# Designing a nanobody against HspQ

Our target was the heat shock protein HspQ from Pseudomonadota.

Target: MQYRQAKYAIGQIVQHRYLGYRGVIVDVDYAYALDQAVLNEVNANLSNEGKPPLEADQPFYVILSGDTQDHLYISEVNLRDYDDFLDVDHEEIPQYFQSVEQGHYVPKFSVH

Starting nanobody, numbered sequentially along the chain: QVQLVESGGGLVQVGGSLRLSCVVSGSIFDFGGVGWYRQAPGKRREMVADITTGGSPRYAGSVKGRFTISRDNAKKTSYLQMNNVKPEDTGVYYCRLLGFLSYWGQGTQVTVSS

This is the structural model for those sequences.
């Protein structure tokens, strides 16, 4: 049995703990799922800034944010709950969600 | 290590053109959108243009029709072509890579003179 669980749910609005931008979760990987070379590059910069590395053994989330029309890929440790009910302005939101209710986006169907 | 280096800034006459470049070290370039921002003295840093990993551009209203953003993934470089520049375009121009984390360059000065 896996003991690892994702802290945040699809449709939930979250905020980047340090960068302050907010977004809505559209997918989750329960451990880092992209190229290891990319994670190594990110961790080299964190080390130069005197910060701990991002652990691959944690959930990573695919997020839609108003800061870009791309998807963001953010580790769980870098996210926090978002308490305000401000909508997320992203053109892909209607593709994933049918409505928003008090800061939670309601998926159209089962999400990946 | 991820680094962003802007170049191509300088003095340009009103109505002229200038091309800025932002070179990104590392493969993380392929996993992030690129944005160009500018800041005049005493003002907030503002978005000028950004471009998705797939090449879809977006522009601030004040520069739409005059500026063109592009990216060359093989060279890990984004370009900002500035045409018909105005005095209000004066400022320090920064590039930003946004995907996992946010990375900023050190900026390049653009000064529009008559």
């Amino acid at each position: 049995m896996q003991y690892r669980q994702a802290k945040y749910a699809i449709g939930q609005i979250v905020q980047h703990r340090y960068l302050g931008y907010r977004g809505v979760i559209v997918d989750v990987d329960y451990a880092y799922a992209l190229d290891q070379a990319v994670l190594n590059e990110v961790n080299a910069n964190l080390s130069n800034e005197g910060k701990p590395p991002l652990e691959a053994d944690q959930p990573f989330y695919v997020i839609l944010s108003g800061d870009t029309q791309d998807h963001l890929y953010i580790s769980e440790v870098n996210l926090r709950d978002y308490d305000d009910f401000l909508d997320v302005d992203h053109e892909e939101i209607p593709q994933y969600f049918q409505s928003v209710e008090q800061g939670h986006y309601v998926p159209k169907f089962s999400v990946h | 290590q991820v680094q962003l280096v802007e170049s191509g800034g300088g003095l340009v006459q009103v109505g002229g053109s200038l091309r800025l470049s932002c070179v990104v070290s590392g493969s993380i370039f392929d996993f992030g959108g690129v944005g160009w921002y500018r800041q005049a003295p005493g003002k907030r840093r503002e978005m000028v243009a950004d471009i998705t990993t797939g090449g879809s551009p977006r522009y601030a209203g004040s520069v739409k029709g005059r500026f063109t953003i592009s990216r060359d993934n093989a060279k890990k470089t984004s370009y900002l072509q500035m045409n018909n520049v105005k005095p209000e375009d004066t400022g320090v121009y920064y590039c930003r890579l946004l995907g996992f984390l946010s990375y900023w360059g050190q900026g390049t000065q653009v000064t529009v003179s008559s």

Every structure and binding outcome here was computed rather than measured.

## 1. R58F

We began in the nanobody's CDR2, where R58 hydrogen-bonded to the backbone of target D67. The R58F mutant was predicted to be a far weaker binder than the starting design. It had no reliable docking position, perhaps because a rigid ring cannot imitate arginine's flexible, polar reach.

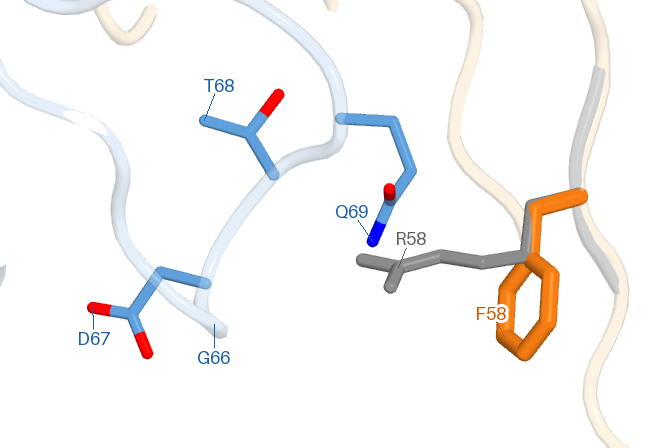
R58F overlaid on the earlier pose, with the old side chain gray, the new one orange and target G66 to Q69 blue. Dashes in these pictures mark polar contacts in a single prediction; the text goes by what most predictions agree on, which may be fewer bonds.

## 2. R58S

Next, small serine replaced that same D67-bonding arginine. R58S was expected to weaken the complex. Serine made no lasting contact, probably being too short, and the backbone hydrogen bond between nanobody G99 and target Y73 also disappeared.

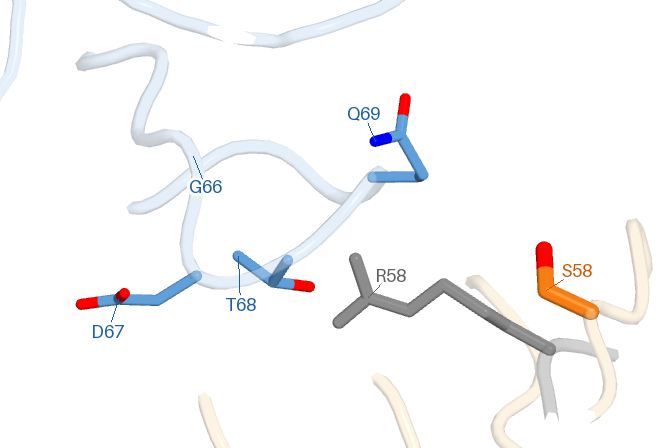
R58S beside target G66 to Q69.

## 3. R58Y

Tyrosine offered a ring and a hydroxyl in place of the arginine that reached target D67. With R58Y, predicted binding weakened sharply. No dependable arrangement emerged, so adding a hydrogen-bond donor apparently did not make a ring acceptable.

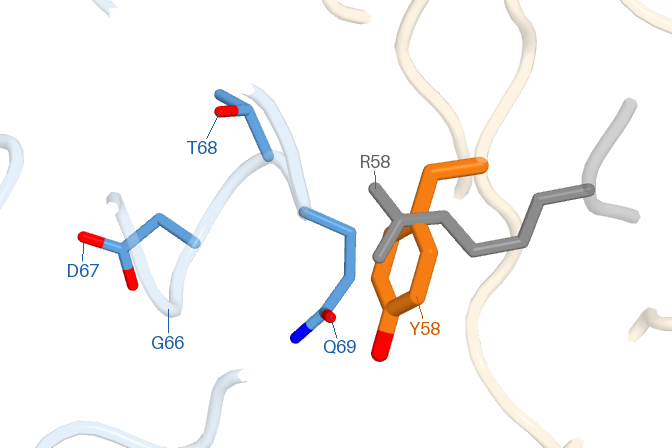
R58Y beside target G66 to Q69.

## 4. F100S

We turned to CDR3, where F100 nestled against target Y32, L34, V42 and Y73. The F100S mutant was modeled as much the weaker binder. Its placement was uncertain, and serine presumably left that hydrophobic patch unfilled.

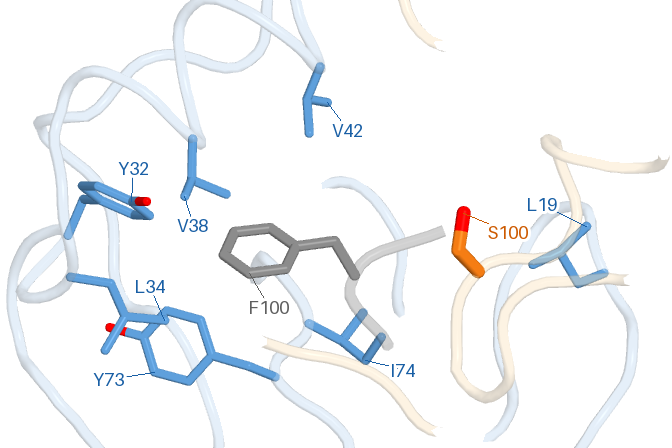
F100S overlaid on the earlier pose, with target residues including Y32, L34, V42 and Y73.

## 5. T52V

Back in CDR2, T52 rested against target Q69 and D70. What we modeled was T52V, and it appeared to impair binding severely. No convincing complex formed. Valine is nearly threonine's shape, so the missing hydroxyl may have mattered beside these polar residues, although the contacts did not show how.

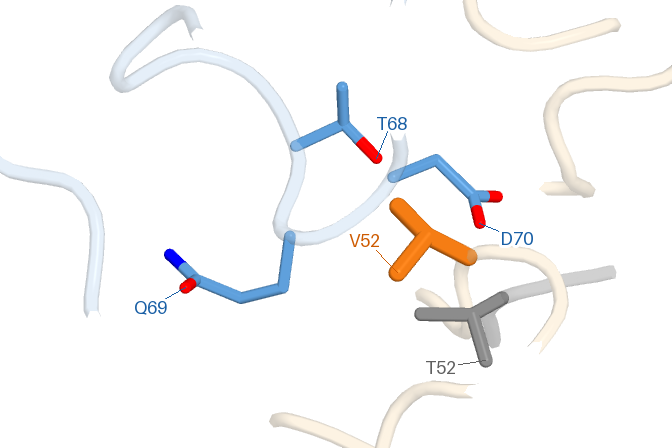
T52V overlaid on the earlier pose, near target T68, Q69 and D70.

## 6. F100P

Proline then replaced the CDR3 phenylalanine lying on target Y32, L34, V42 and Y73. Against the best design so far, F100P was a far weaker binder in the prediction. It did not dock reliably. Like serine, proline probably covered too little of the patch, and it may also have bent the loop.

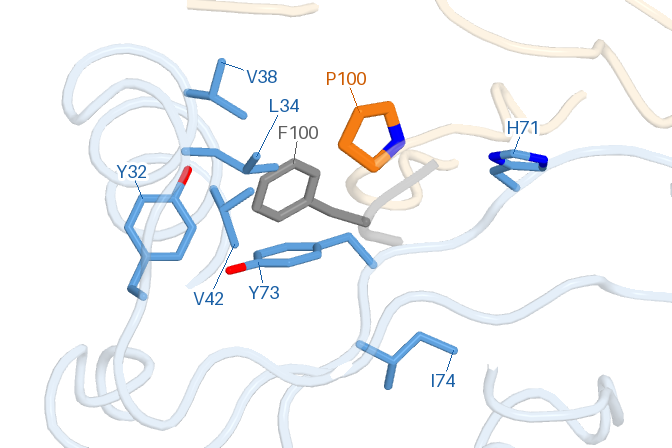
F100P with target residues including Y32, L34, V42 and Y73.

## 7. L98Y

Nearby in CDR3, L98 fitted against target Y21, T68 and L72. L98Y was expected to weaken the complex greatly. The model gave no trustworthy placement, suggesting that a long, flat ring did not fit where branched leucine had.

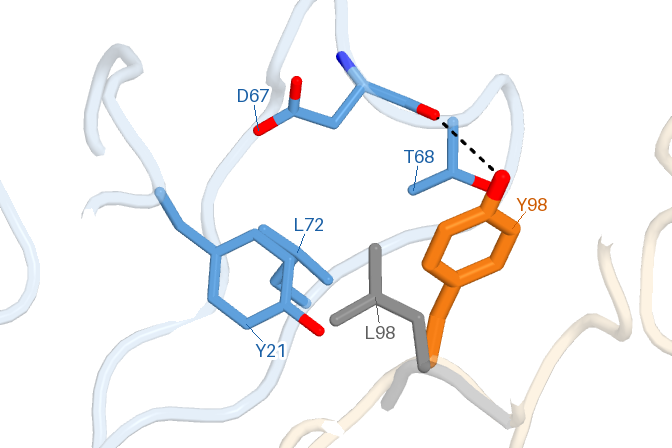
L98Y among target Y21, D67, T68 and L72.

## 8. G26N

In CDR1, G26 only grazed target E41. With G26N, computed binding fell steeply. The complex became uncertain, which so faint a contact does not explain. The loop may have needed a backbone conformation that glycine adopts easily.

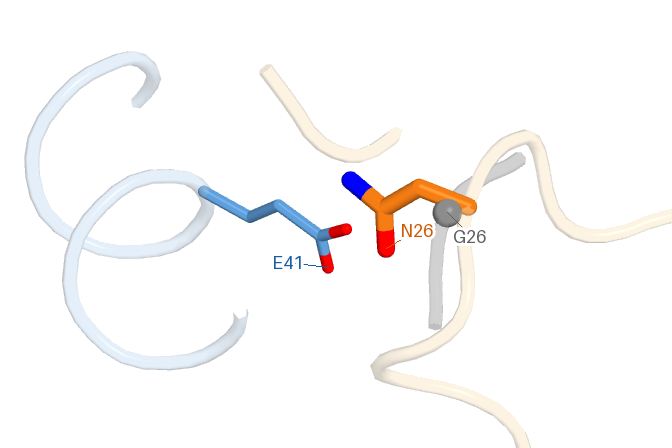
G26N overlaid on the earlier pose, near target E41.

## 9. R58N

We returned to the CDR2 arginine and its bond to target D67. The R58N mutant was predicted to be the weaker binder. Asparagine found no steady partner, and CDR3 lost both the G99 bond to target Y73 and the L98 contact with target L72. As with serine, shortening this side chain seemed to loosen the interface elsewhere.

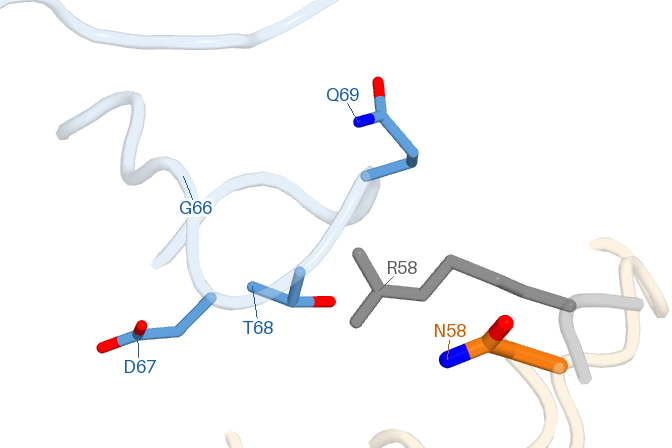
R58N beside target G66 to Q69.

## 10. L101H

In CDR3, L101 leaned on V42 in a target helix. We modeled L101H, and it appeared to impair binding badly. No clear docking position remained, possibly because the polar imidazole was a poor partner for that nonpolar surface.

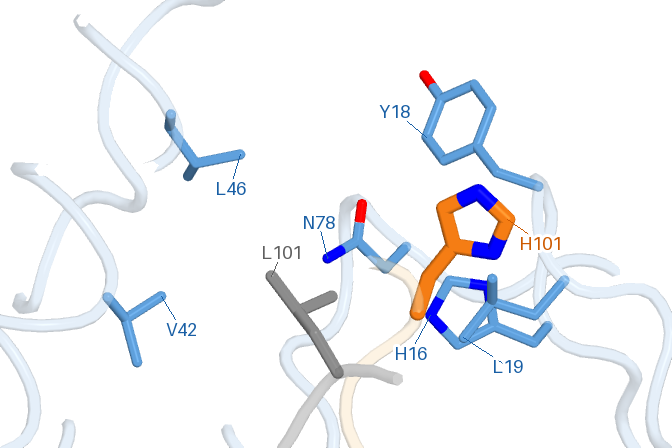
L101H overlaid on the earlier pose, with target residues including H16, V42, L46 and N78.

## 11. G99N

G99, also in CDR3, made a backbone-to-backbone hydrogen bond with Y73 on a target strand. The G99N mutant was predicted to be a far stronger binder, and it became the best design so far.

Asparagine lay against target L72 and hydrogen-bonded to the Y73 backbone, while nanobody L101 gained contact with target L46. An exposed strand edge suits a small amide, which probably added packing while keeping a polar link. We carried N99 forward.

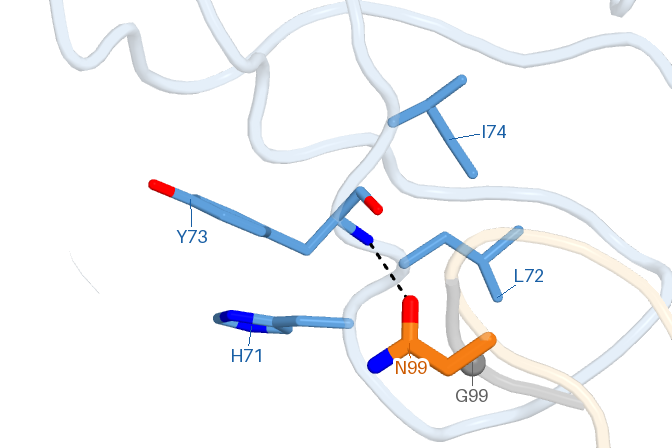
G99N beside target H71, L72, Y73 and I74.

## 12. G26E

On that new background, glutamate replaced the CDR1 glycine that brushed target E41. G26E was expected to weaken the complex substantially. It yielded no credible pose. Repulsion from E41 was possible, but neutral asparagine had also fared badly, pointing toward a need for glycine itself.

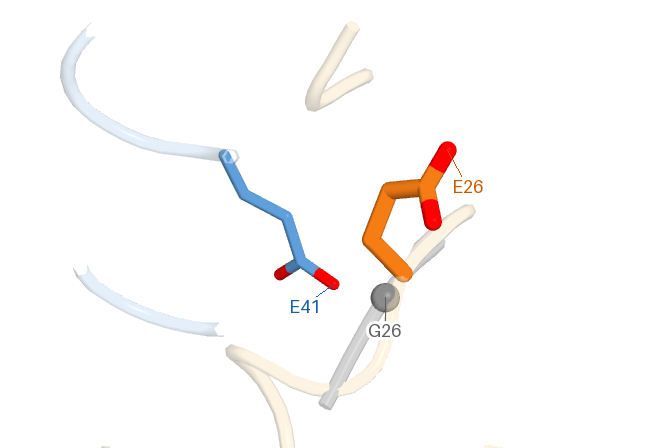
G26E near target E41.

## 13. G33R

Another CDR1 glycine, G33, hydrogen-bonded through its backbone to target D70. With G33R, predicted binding weakened markedly. The nanobody had no settled position. Despite the acidic residues nearby, there was probably no room for arginine where the backbone approached so closely.

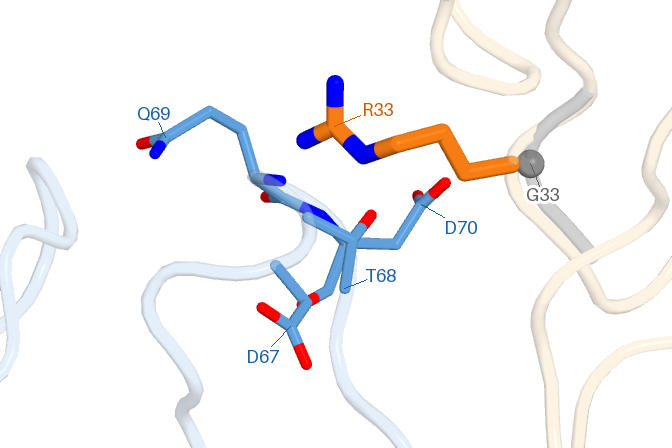
G33R overlaid on the earlier pose, near target D67 to D70.

## 14. Y103R

At the end of CDR3, Y103 lay against target N45. Built from the best design so far, the Y103R mutant was computed to be much the weaker binder. Its docking was unreliable, perhaps because a flexible, charged chain could not support the loop as tyrosine had.

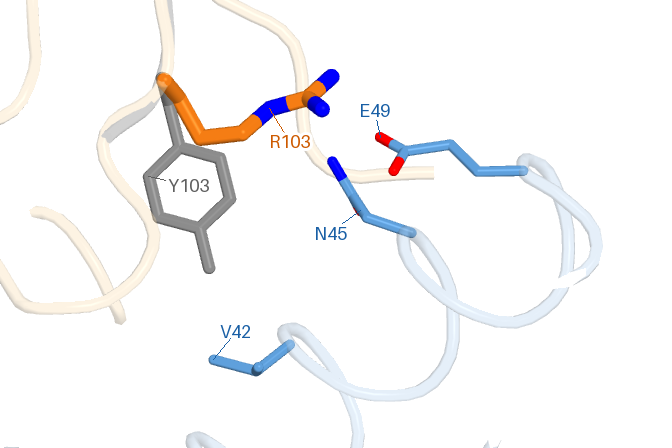
Y103R overlaid on the earlier pose, near target V42, N45 and E49.

## 15. Y103W

Then tryptophan replaced that tyrosine beside target N45. We modeled Y103W, and it appeared to impair binding. Tryptophan touched target V42 instead, as did nanobody L101, while nanobody I28 lost target V38. The larger ring may have shifted the nanobody along the helix, so new contacts came at a cost.

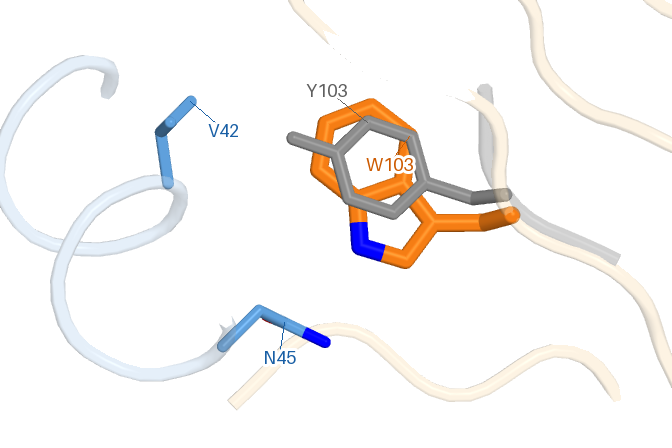
Y103W beside target V42 and N45.

## 16. L98Y

We revisited the CDR3 leucine that touched target Y21, T68 and L72, now with N99 next door. Against the best design so far, L98Y was a far weaker binder in the model. Again no reliable complex emerged, suggesting that the site remained too tight for tyrosine.

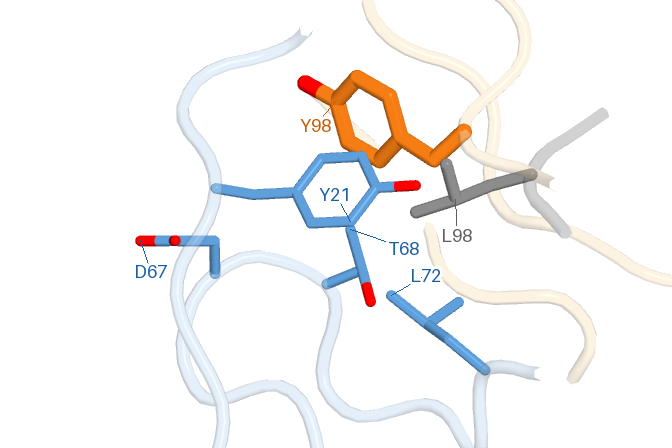
L98Y among target Y21, D67, T68 and L72.

## 17. L101Y

In the best design so far, CDR3's L101 rested on target L46. L101Y was expected to strengthen the complex, and we kept it.

Tyrosine reached target H16, V42, L46, L54 and N78, and hydrogen-bonded to N78. Unlike histidine, it probably supplied both a broad nonpolar face and a polar tip with enough reach. Nanobody R58 lost its bond to target D67, so that particular bond was apparently dispensable.

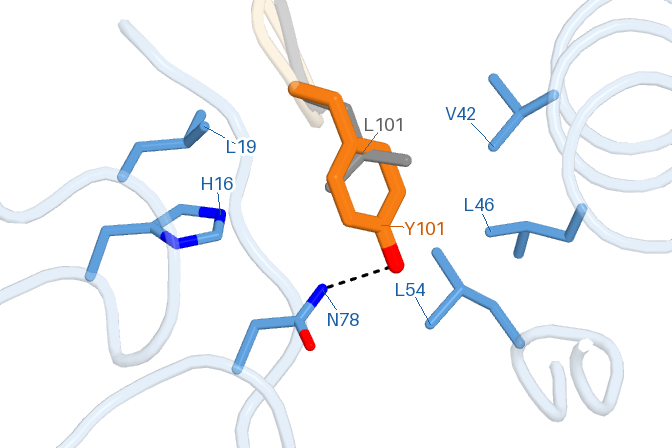
L101Y among target H16, L19, V42, L46, L54 and N78.

## What HspQ wants from a binder

The best design overall was G99N+L101Y, predicted to bind far more strongly than the starting nanobody, with a confidently modeled interface.

Final nanobody: QVQLVESGGGLVQVGGSLRLSCVVSGSIFDFGGVGWYRQAPGKRREMVADITTGGSPRYAGSVKGRFTISRDNAKKTSYLQMNNVKPEDTGVYYCRLLNFYSYWGQGTQVTVSS

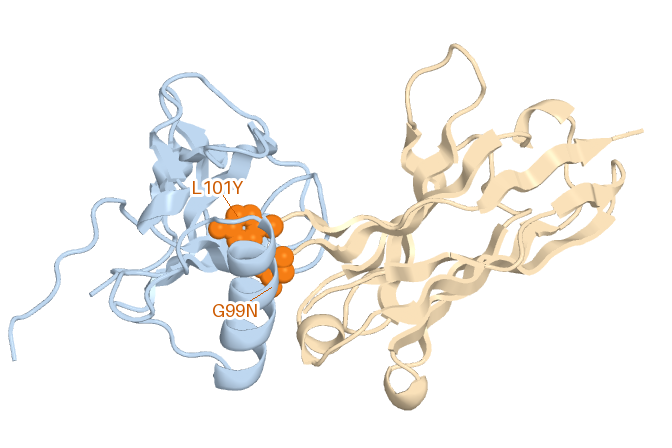
The final complex, with the target pale blue, the nanobody pale orange and the changed side chains as orange spheres.

The predictions favored an interface centered on the nanobody's CDR3. They favored leucine at 98 against target Y21 and L72, and a small amide at 99 bonding to the backbone of target Y73. Position 100 suited phenylalanine on the patch around target Y32, V42 and Y73, while 101 suited tyrosine, covering target V42 and L46 and bonding to N78.

Around that core, the nanobody's N-terminus and CDR1 held the target surface from V38 to N48, while G33, T52 and T53 met the loop around target D70. Arginine remained the best residue tried at 58, although it finally rested on target Q69, with nanobody R96 bonding to the D67 backbone. Tyrosine likewise remained preferable at 103, despite ending without a clear target contact.

The predictions argued against replacing the glycines at 26 and 33, removing the hydroxyl at 52, putting rings or short side chains at 58, enlarging 98 to tyrosine, shrinking 100, or placing histidine at 101. They favored extending CDR3 side chains where the target offered both room to pack and a hydrogen-bond partner.